User: The target is PhnL, a subunit of alpha-D-ribose 1-methylphosphonate 5-triphosphate synthase from Ruegeria.

Target sequence: MIELINVSKSFTLHNQGSAVIPVMQGASLNVAAGECVALTGASGAGKSTLMRVVYGNYLAASGRVLVGGLDVAKAEPREILALRRETLGYVSQFLRVVPRVPTLEVVAEPLLAVGCDKQAALDKAAGLLRRLNIPERLWSLSPTTFSGGEQQRVNIARGFAHDYPAMLLDEPTASLDAQNRETVLSLIEEAKERGAAIVGIFHDVEARNRVCDREINVSEFTPGMVA

Starting binder: QKNYRVLEFDSITELLDEIYFFLEDFLDNEYIDVDDFEEFVLSIRDPGDGKDLPKELARFVNKNRDKSKKEIVKLFKEVIEKFQ

The two are predicted to dock like this:
């Protein structure tokens, strides 16, 4: 489902004579349907770089990046948007703020985007908000007014609304209490049971041991320039 | 060479997702600077009525490019919250 074949990535430093800094070289990995893989490695070792190459934010310098059979490294913009709508979800640490849209509709939107019946989408969104302990009185309000913890839980609910065949998870249990952490781990397990291919970053070792099938140390892809 | 892919969006929701994903990287990635922010922001197009957003966004960049990344992101989110 997710496959990298000899992928490299560099950044161009605009203010320093267009210097090119290689950050990932020779990256190859494969994540099967129903498999959850944890990315490990020191801070700054390229975990986020790898996820952003897979999501199509970054242009790979070389190699192939296959998600659901689409080569993200060479795909056209409209193909990337269709992939993100239907096939590849992500949950980041950053709170997404959608101004003037009620929380229930924020969570339902990914389902509506793939043509789900409106009432079915709202019912599933409500179920997710309930599981993540968002009080019903908040569902008609914009999440811009919520606490950071509540906004993160809305963000997670939105990320799990559509049953994506592939998912990228960036510390999905960060800053959650034990009850909500348990709910997020259960959502990941349910996604794996449905056949989702998952790549995640988990600083919470207990969470990683529970939901991940194996680890990939991204330091193995660091160019051999650091002594 | 560009550090980021340029995308065209079918909805405001997809545009906002990309904006927030970029802002996360801008804050956290030392290799991404204000010139990358400018390039990204000036590539934004309104997916709805086709109105020309670059003038408003260009004014934002010109006013704020010398501020810290954290301050730029805070102010830019305020601009984004005015969109539907």
């Amino acid at each position: 489902m997710i496959e990298l074949i000899n992928v490299s990535k560099s950044f161009t430093l605009h203010n320093q004579g267009s210097a090119v800094i290689p950050v990932m070289q020779g990256a190859s990995l494969n994540v099967a349907a129903g498999e959850c893989v944890a990315l490990t490695g020191a801070s700054g070792a390229g975990k986020s770089t790898l996820m952003r190459v897979v999501y199509g934010n970054y242009l790979a310098a070389s190699g192939r990046v296959l998600v659901g059979g689409l080569d993200v490294a060479k795909a056209e913009p409209r193909e990337i948007l269709a992939l993100r709508r239907e096939t590849l979800g992500y949950v980041s640490q950053f709170l997404r703020v959608v101004p003037r849209v009620p929380t229930l509709e924020v969570v339902a939107e990914p389902l509506l985007a793939v043509g789900c019946d409106k009432q079915a989408a709202l019912d599933k969104a409500a179920g997710l908000l309930r599981r993540l302990n968002i009080p019903e009185r908040l569902w008609s309000l914009s999440p811009t007014t919520f606490s950071g913890g509540e906004q993160q839980r809305v963000n997670i609910a939105r990320g799990f609304a559509h049953d994506y065949p592939a998912m990228l998870l960036d510390e999905p249990t960060a800053s959650l209490d034990a009850q909500n952490r348990e709910t997020v781990l259960s959502l990941i397990e349910e996604a794996k049971e449905r056949g989702a291919a998952i790549v995640g970053i988990f600083h919470d070792v207990e969470a990683r041991n529970r939901v991940c099938d194996r680890e990939i140390n991204v330091s193995e892809f660091t160019p051999g320039m650091v002594a | 060479q560009k550090n980021y892919r340029v995308l065209e969006f079918d909805s405001i929701t997809e545009l906002l997702d990309e904006i927030y994903f970029f802002l996360e990287d801008f804050l956290d990635n030392e290799y991404i600077d204000v010139d990358d922010f400018e390039e990204f922001v000036l590539s934004i197009r309104d997916p709805g009525d086709g109105k020309d957003l670059p003038k408003e966004l260009a004014r934002f960049v010109n006013k704020n490019r010398d501020k810290s990344k954290k301050e730029i992101v805070k102010l830019f989110k305020e601009v984004i919250e005015k969109f539907q």

Advisor: All structures here, and all verdicts on whether binding rises, falls or holds, are computed rather than measured.

User: What do Tyr20→Phe, Asp25→Trp and Asn29→Tyr do to the binder?

Advisor: The modelled interface deteriorates sharply, leaving no reliable pose. In the first helix, Tyr20 lay against target Arg96 and Val97, while Asp25 formed a salt bridge with target Arg52. Asp25 and loop residue Asn29 also hydrogen-bonded to target Tyr58. Replacing these small polar groups with bulky rings may be the cost, though no substitution is isolated.

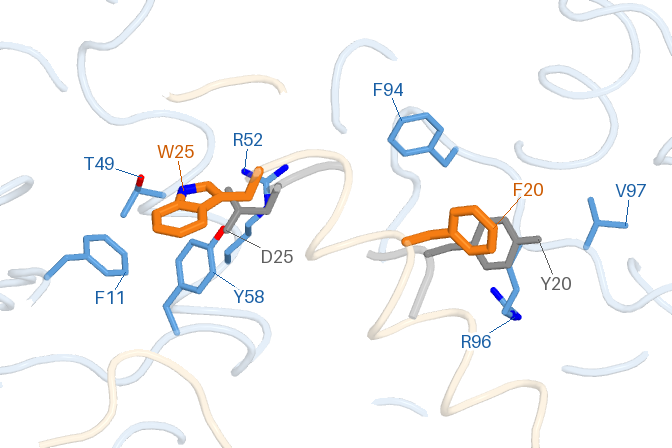
Asp25→Trp and Tyr20→Phe near Arg52, Tyr58, Arg96 and Val97, with old side chains gray, new ones orange and target residues blue. These views use one predicted model apiece and draw its polar contacts as dashes; the text follows the consensus of the predictions, so the two can differ.

User: What about Glu8→Ala in the N-terminal loop, with Glu81→Asp in the fourth helix?

Advisor: The modelled interface holds steady, so the starting sequence remains the working design. Both glutamates only grazed the target. Ala8 settles against target Pro77 and Arg78, but binder Leu7 and Phe9 lose nearby contacts.

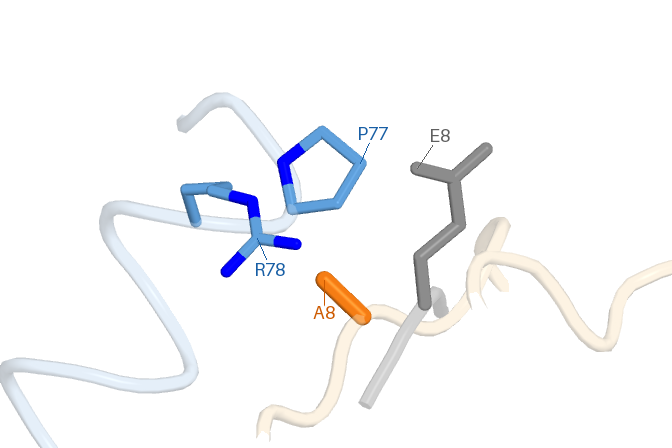
Glu8→Ala beside target Pro77 and Arg78.

User: And Asp33→Val, Asp35→Leu and Ile80→Val?

Advisor: The modelled interface deteriorates greatly, with no trustworthy placement. Loop residue Asp33 skimmed target His14 and Asn15, second-helix Asp35 touched that histidine, and binder Ile80 had no lasting target contact. Hydrophobic groups may suit this polar target loop poorly.

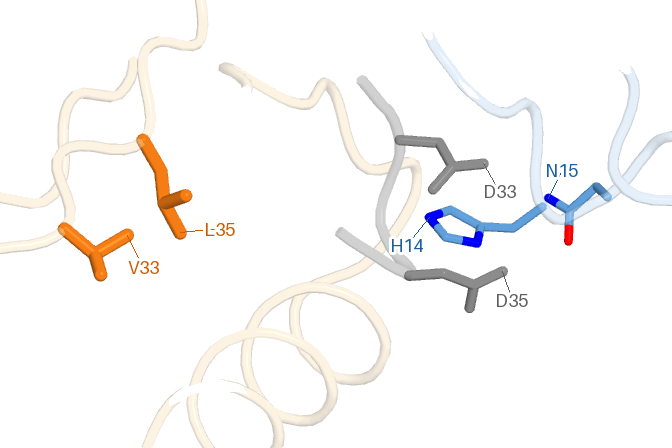
Asp33→Val and Asp35→Leu near target His14 and Asn15, with the variant laid onto the earlier pose.

User: How do the loop substitutions Phe9→Leu and Tyr31→Met fare?

Advisor: They leave the modelled interface about level and are not kept. Leu9 still meets target Leu81. Met31 retains target Phe11, Leu13 and Val23 but loses Ile21, suggesting that this hydrophobic patch does not require a ring.

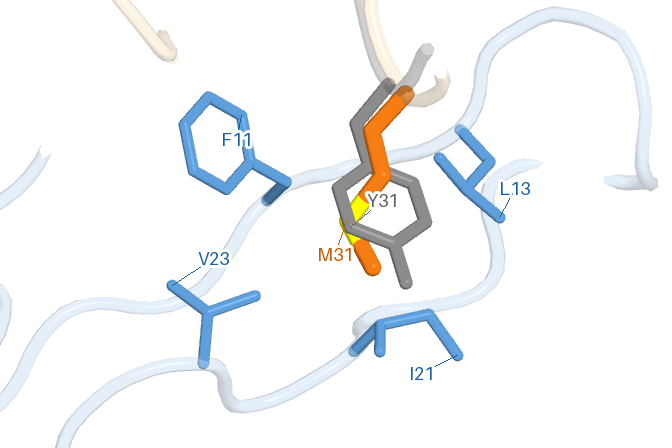
Tyr31→Met with target Phe11, Leu13, Ile21 and Val23.

User: What follows from Glu18→Asp and Glu81→Arg?

Advisor: The modelled interface is essentially unchanged, and neither is adopted. In the first helix, the shorter Asp18 loses a hydrogen bond to target Asn57 but keeps the salt bridge to target Arg84, so charge may matter more than reach. Binder position 81 stays peripheral.

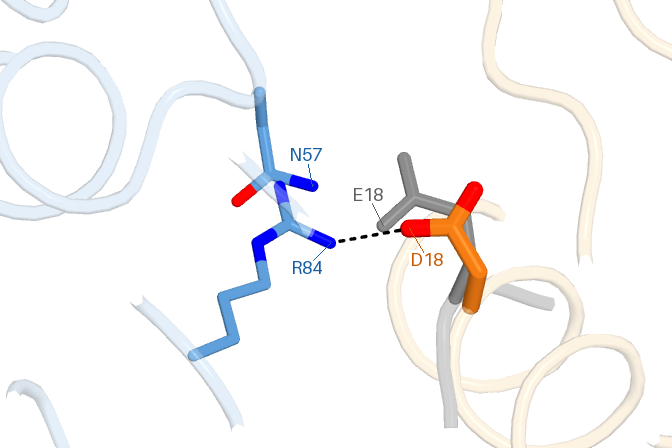
Glu18→Asp near target Asn57 and Arg84.

User: Suppose the design has Tyr4→Phe, Glu8→Tyr and Phe21→Leu.

Advisor: There is little change in the modelled interface, so the working design stands. Phe4 keeps target Tyr58, and Tyr8 rests on target Pro77. In the first helix, Leu21 gives up target Arg52 and Asn57, keeps Tyr55 and Tyr90, and adds Arg96. A smaller hydrophobe seems acceptable there.

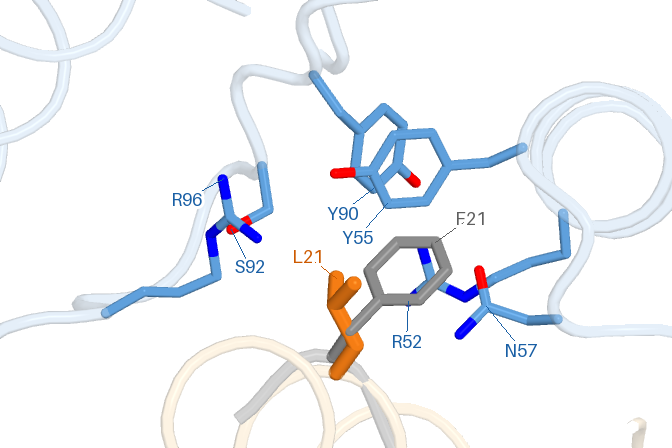
Phe21→Leu among target Arg52, Tyr55, Asn57, Tyr90 and Arg96.

User: What of Glu8→Gln, Glu14→Leu and Glu18→Arg?

Advisor: The modelled interface deteriorates, and the pose becomes uncertain. First-helix Glu14 and Glu18 paired with target Arg85 and Arg84, respectively. Removing one charge and reversing the other plausibly explains the result, since binder position 8 has tolerated other neutral residues.

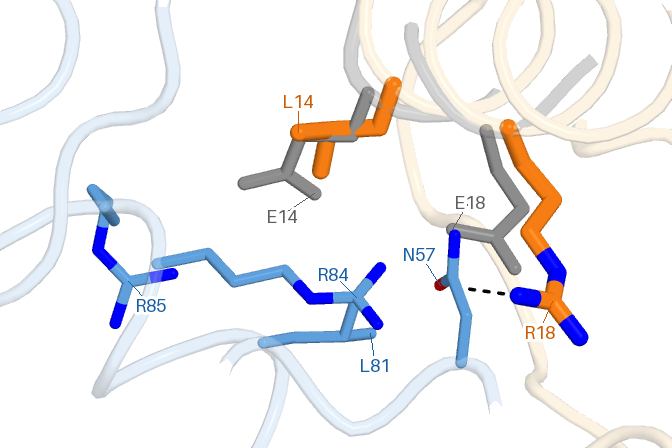
Glu18→Arg and Glu14→Leu near target Arg84 and Arg85.

User: And Asn3→Gln, Phe9→Met and Leu27→Pro?

Advisor: A large deterioration follows, with no dependable modelled interface. Asn3 hydrogen-bonded to target Lys9 and Thr12 on a strand, and Phe9 touched target Leu81. Leu27 had no regular target contact, but proline could disrupt the first helix, where it sits. These effects cannot be separated.

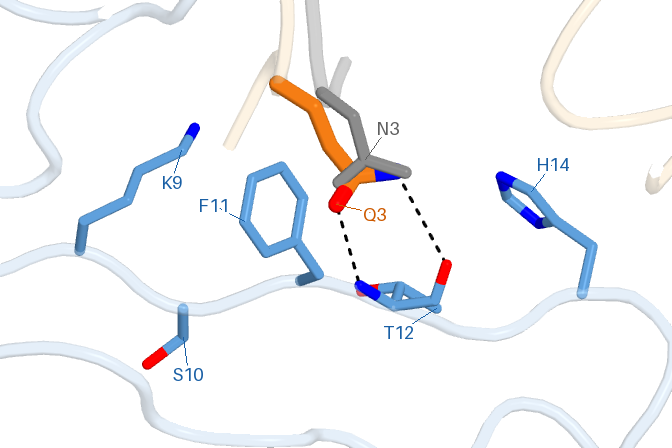
Asn3→Gln beside target Lys9, Phe11 and Thr12.

User: How about Ile32→Leu with Asp36→Gly?

Advisor: The modelled interface improves, and this becomes the working design. Loop residue Leu32 keeps target Phe11, while second-helix Gly36 gives up a hydrogen bond to target His14. Elsewhere, binder Val6 and Glu8 take over from Leu7 at target Pro77. These contacts do not readily explain the gain.

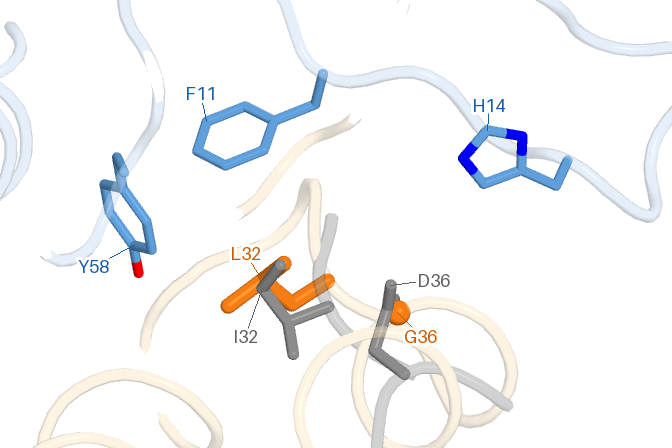
Ile32→Leu and Asp36→Gly near target Phe11 and His14.

User: What do Asn3→His and Asp35→Glu do on that background?

Advisor: The modelled interface stays comparable, so neither is retained. His3 hydrogen-bonds to target Lys9 and Ser10, losing Thr12, while Glu35 moves from target Asn15 to His14. Both appear to trade one polar neighbour for another.

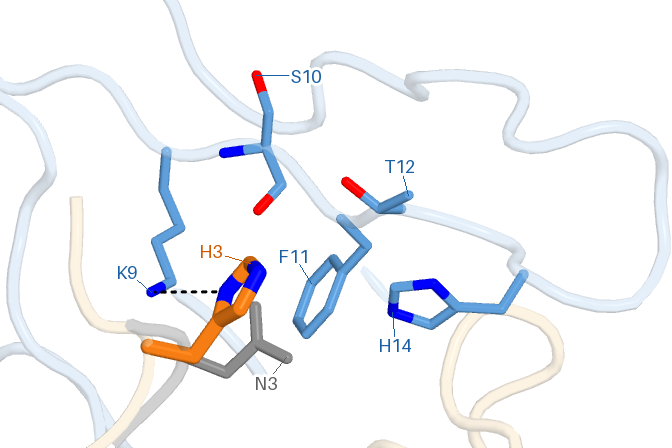
Asn3→His along target Lys9, Ser10, Phe11 and Thr12.

User: And Asn3→His with Tyr4→Phe and Arg5→Gln?

Advisor: Together they improve the modelled interface, and all three enter the working design. His3 and Phe4 preserve their predecessors' contacts. Gln5 loses a hydrogen bond to target Ala75 but keeps one to Val72, pairs backbones with Asn57 and touches Leu59. The loop may seat better with a shorter, neutral residue here, though Gln5 is never tested alone.

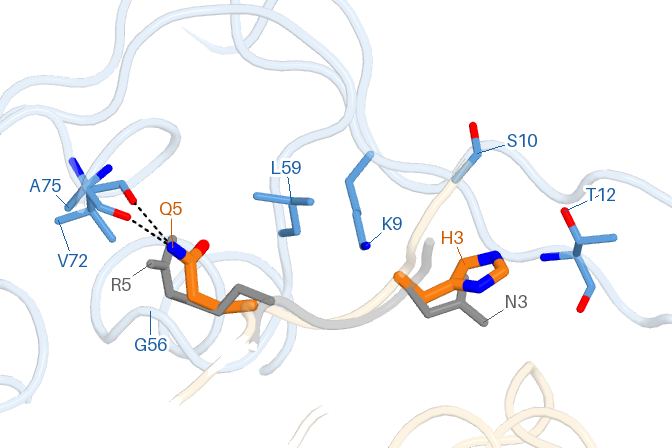
Arg5→Gln and Asn3→His near target Lys9, Thr12, Leu59, Val72 and Ala75.

User: What happens with Gln5→Asn, Phe22→Leu and Leu32→Arg?

Advisor: The modelled interface deteriorates severely, and no convincing pose emerges. Asn5 may be too short to reach the backbone of target Val72, and Arg32 puts charge where leucine met target Phe11. Phe22 only brushed target Arg52 but might support the binder's first helix.

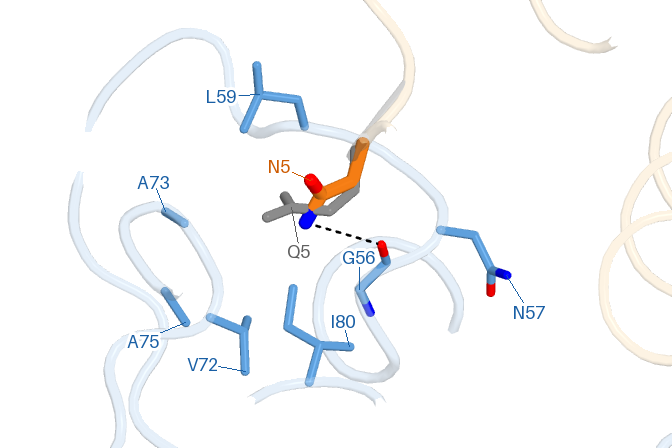
Gln5→Asn near target Gly56, Asn57, Leu59, Val72 and Ile80.

User: What about Phe21→Trp, Glu30→Phe and Tyr31→Phe?

Advisor: This design's modelled interface deteriorates, and it is set aside. Trp21 keeps the same neighbours but loses a backbone hydrogen bond to target Arg52, whose salt bridge shifts from binder Glu24 to Asp25. Phe31 loses target Val23 and Ala45, while loop position 30 remains marginal. Crowding by tryptophan is one possible cause.

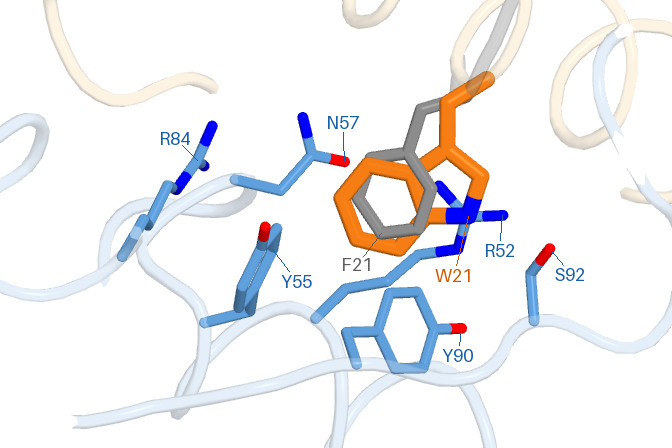
Phe21→Trp among target Arg52, Tyr55, Asn57 and Tyr90.

User: And Tyr20→Gln alone?

Advisor: The modelled interface improves, so Gln20 joins the working design. Like tyrosine, it lies against target Arg96, which binder Asp17 and Phe21 now also press against. A slimmer polar side chain may let the helix fit more closely around that arginine.

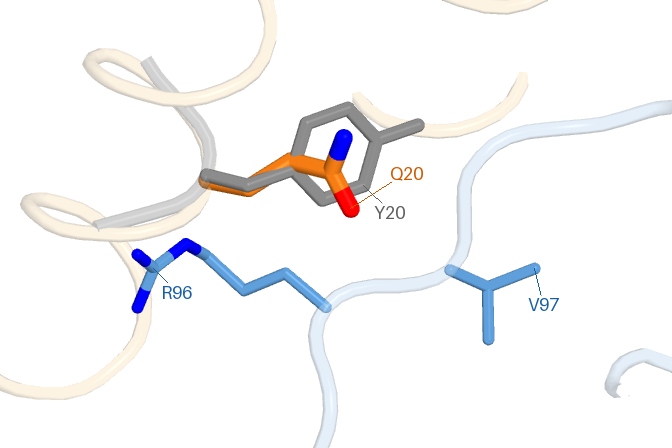
Tyr20→Gln beside target Arg96 and Val97.

User: What does Tyr31→Phe do by itself?

Advisor: It makes no appreciable difference to the modelled interface, and Tyr31 stays. Phe31 loses target Ala45 but holds Phe11, Ile21 and Val23. The hydroxyl seems dispensable, which points to the other substitutions in the design containing Trp21.

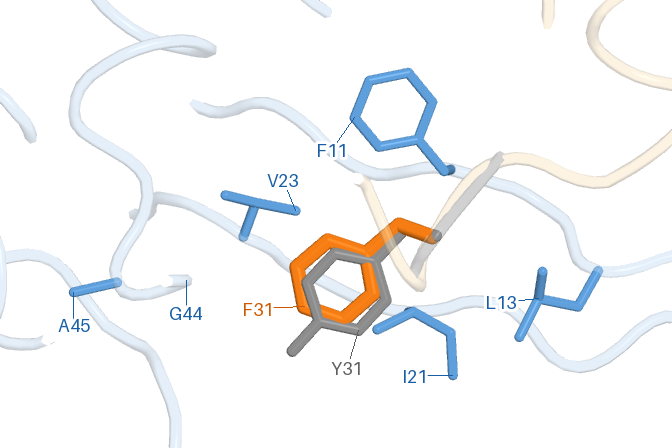
Tyr31→Phe with target Phe11, Ile21, Val23 and Ala45.

User: And Leu7→Arg in the N-terminal loop?

Advisor: With this substitution the modelled interface deteriorates. Leu7 nestled against target Ile80 and Arg84, whereas Arg7 loses that packing and brings positive charge near Arg84, probably causing repulsion. Binder Glu24 also loses its links to target Ser92 and Arg96.

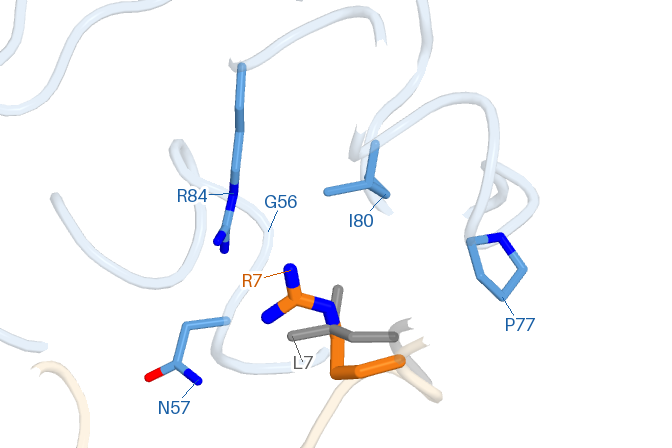
Leu7→Arg near target Ile80 and Arg84.

User: Which design is best overall?

Advisor: The one combining Asn3→His, Tyr4→Phe, Arg5→Gln, Tyr20→Gln, Ile32→Leu and Asp36→Gly. Its modelled interface is confidently predicted and greatly improved over the start.

Final binder: QKHFQVLEFDSITELLDEIQFFLEDFLDNEYLDVDGFEEFVLSIRDPGDGKDLPKELARFVNKNRDKSKKEIVKLFKEVIEKFQ

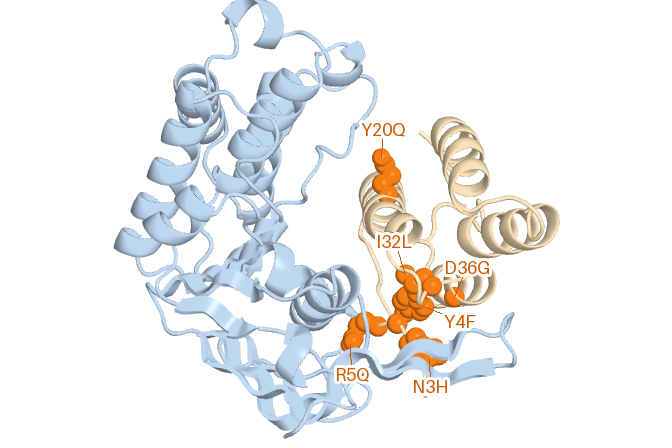
The final complex, target pale blue and binder pale orange, with side chains that differ from the start as orange spheres.

User: What does this target want from a binder?

Advisor: The predictions favor acids facing its arginines: binder positions 14, 17, 18 and 24 pair with target Arg85, Arg96, Arg84 and Arg96, respectively. They favor glutamine over tyrosine at binder position 20, and retain Asp25 near target Arg52 and Tyr58.

Hydrophobic binder residues suit position 7 by target Ile80, position 21 by target Tyr55 and Tyr90, and positions 31 and 32 by target Phe11. The binder's N-terminal loop adds backbone hydrogen bonds, with His3, Phe4 and Gln5 favored as a set.

The clearest thing to avoid is positive charge at binder position 7. Less certainly, because they came in combinations, the predictions disfavor losing the binder's acids at 14 and 18, tryptophan at 21 or 25, proline at 27, asparagine at 5, arginine at 32 and hydrophobes at 33 and 35.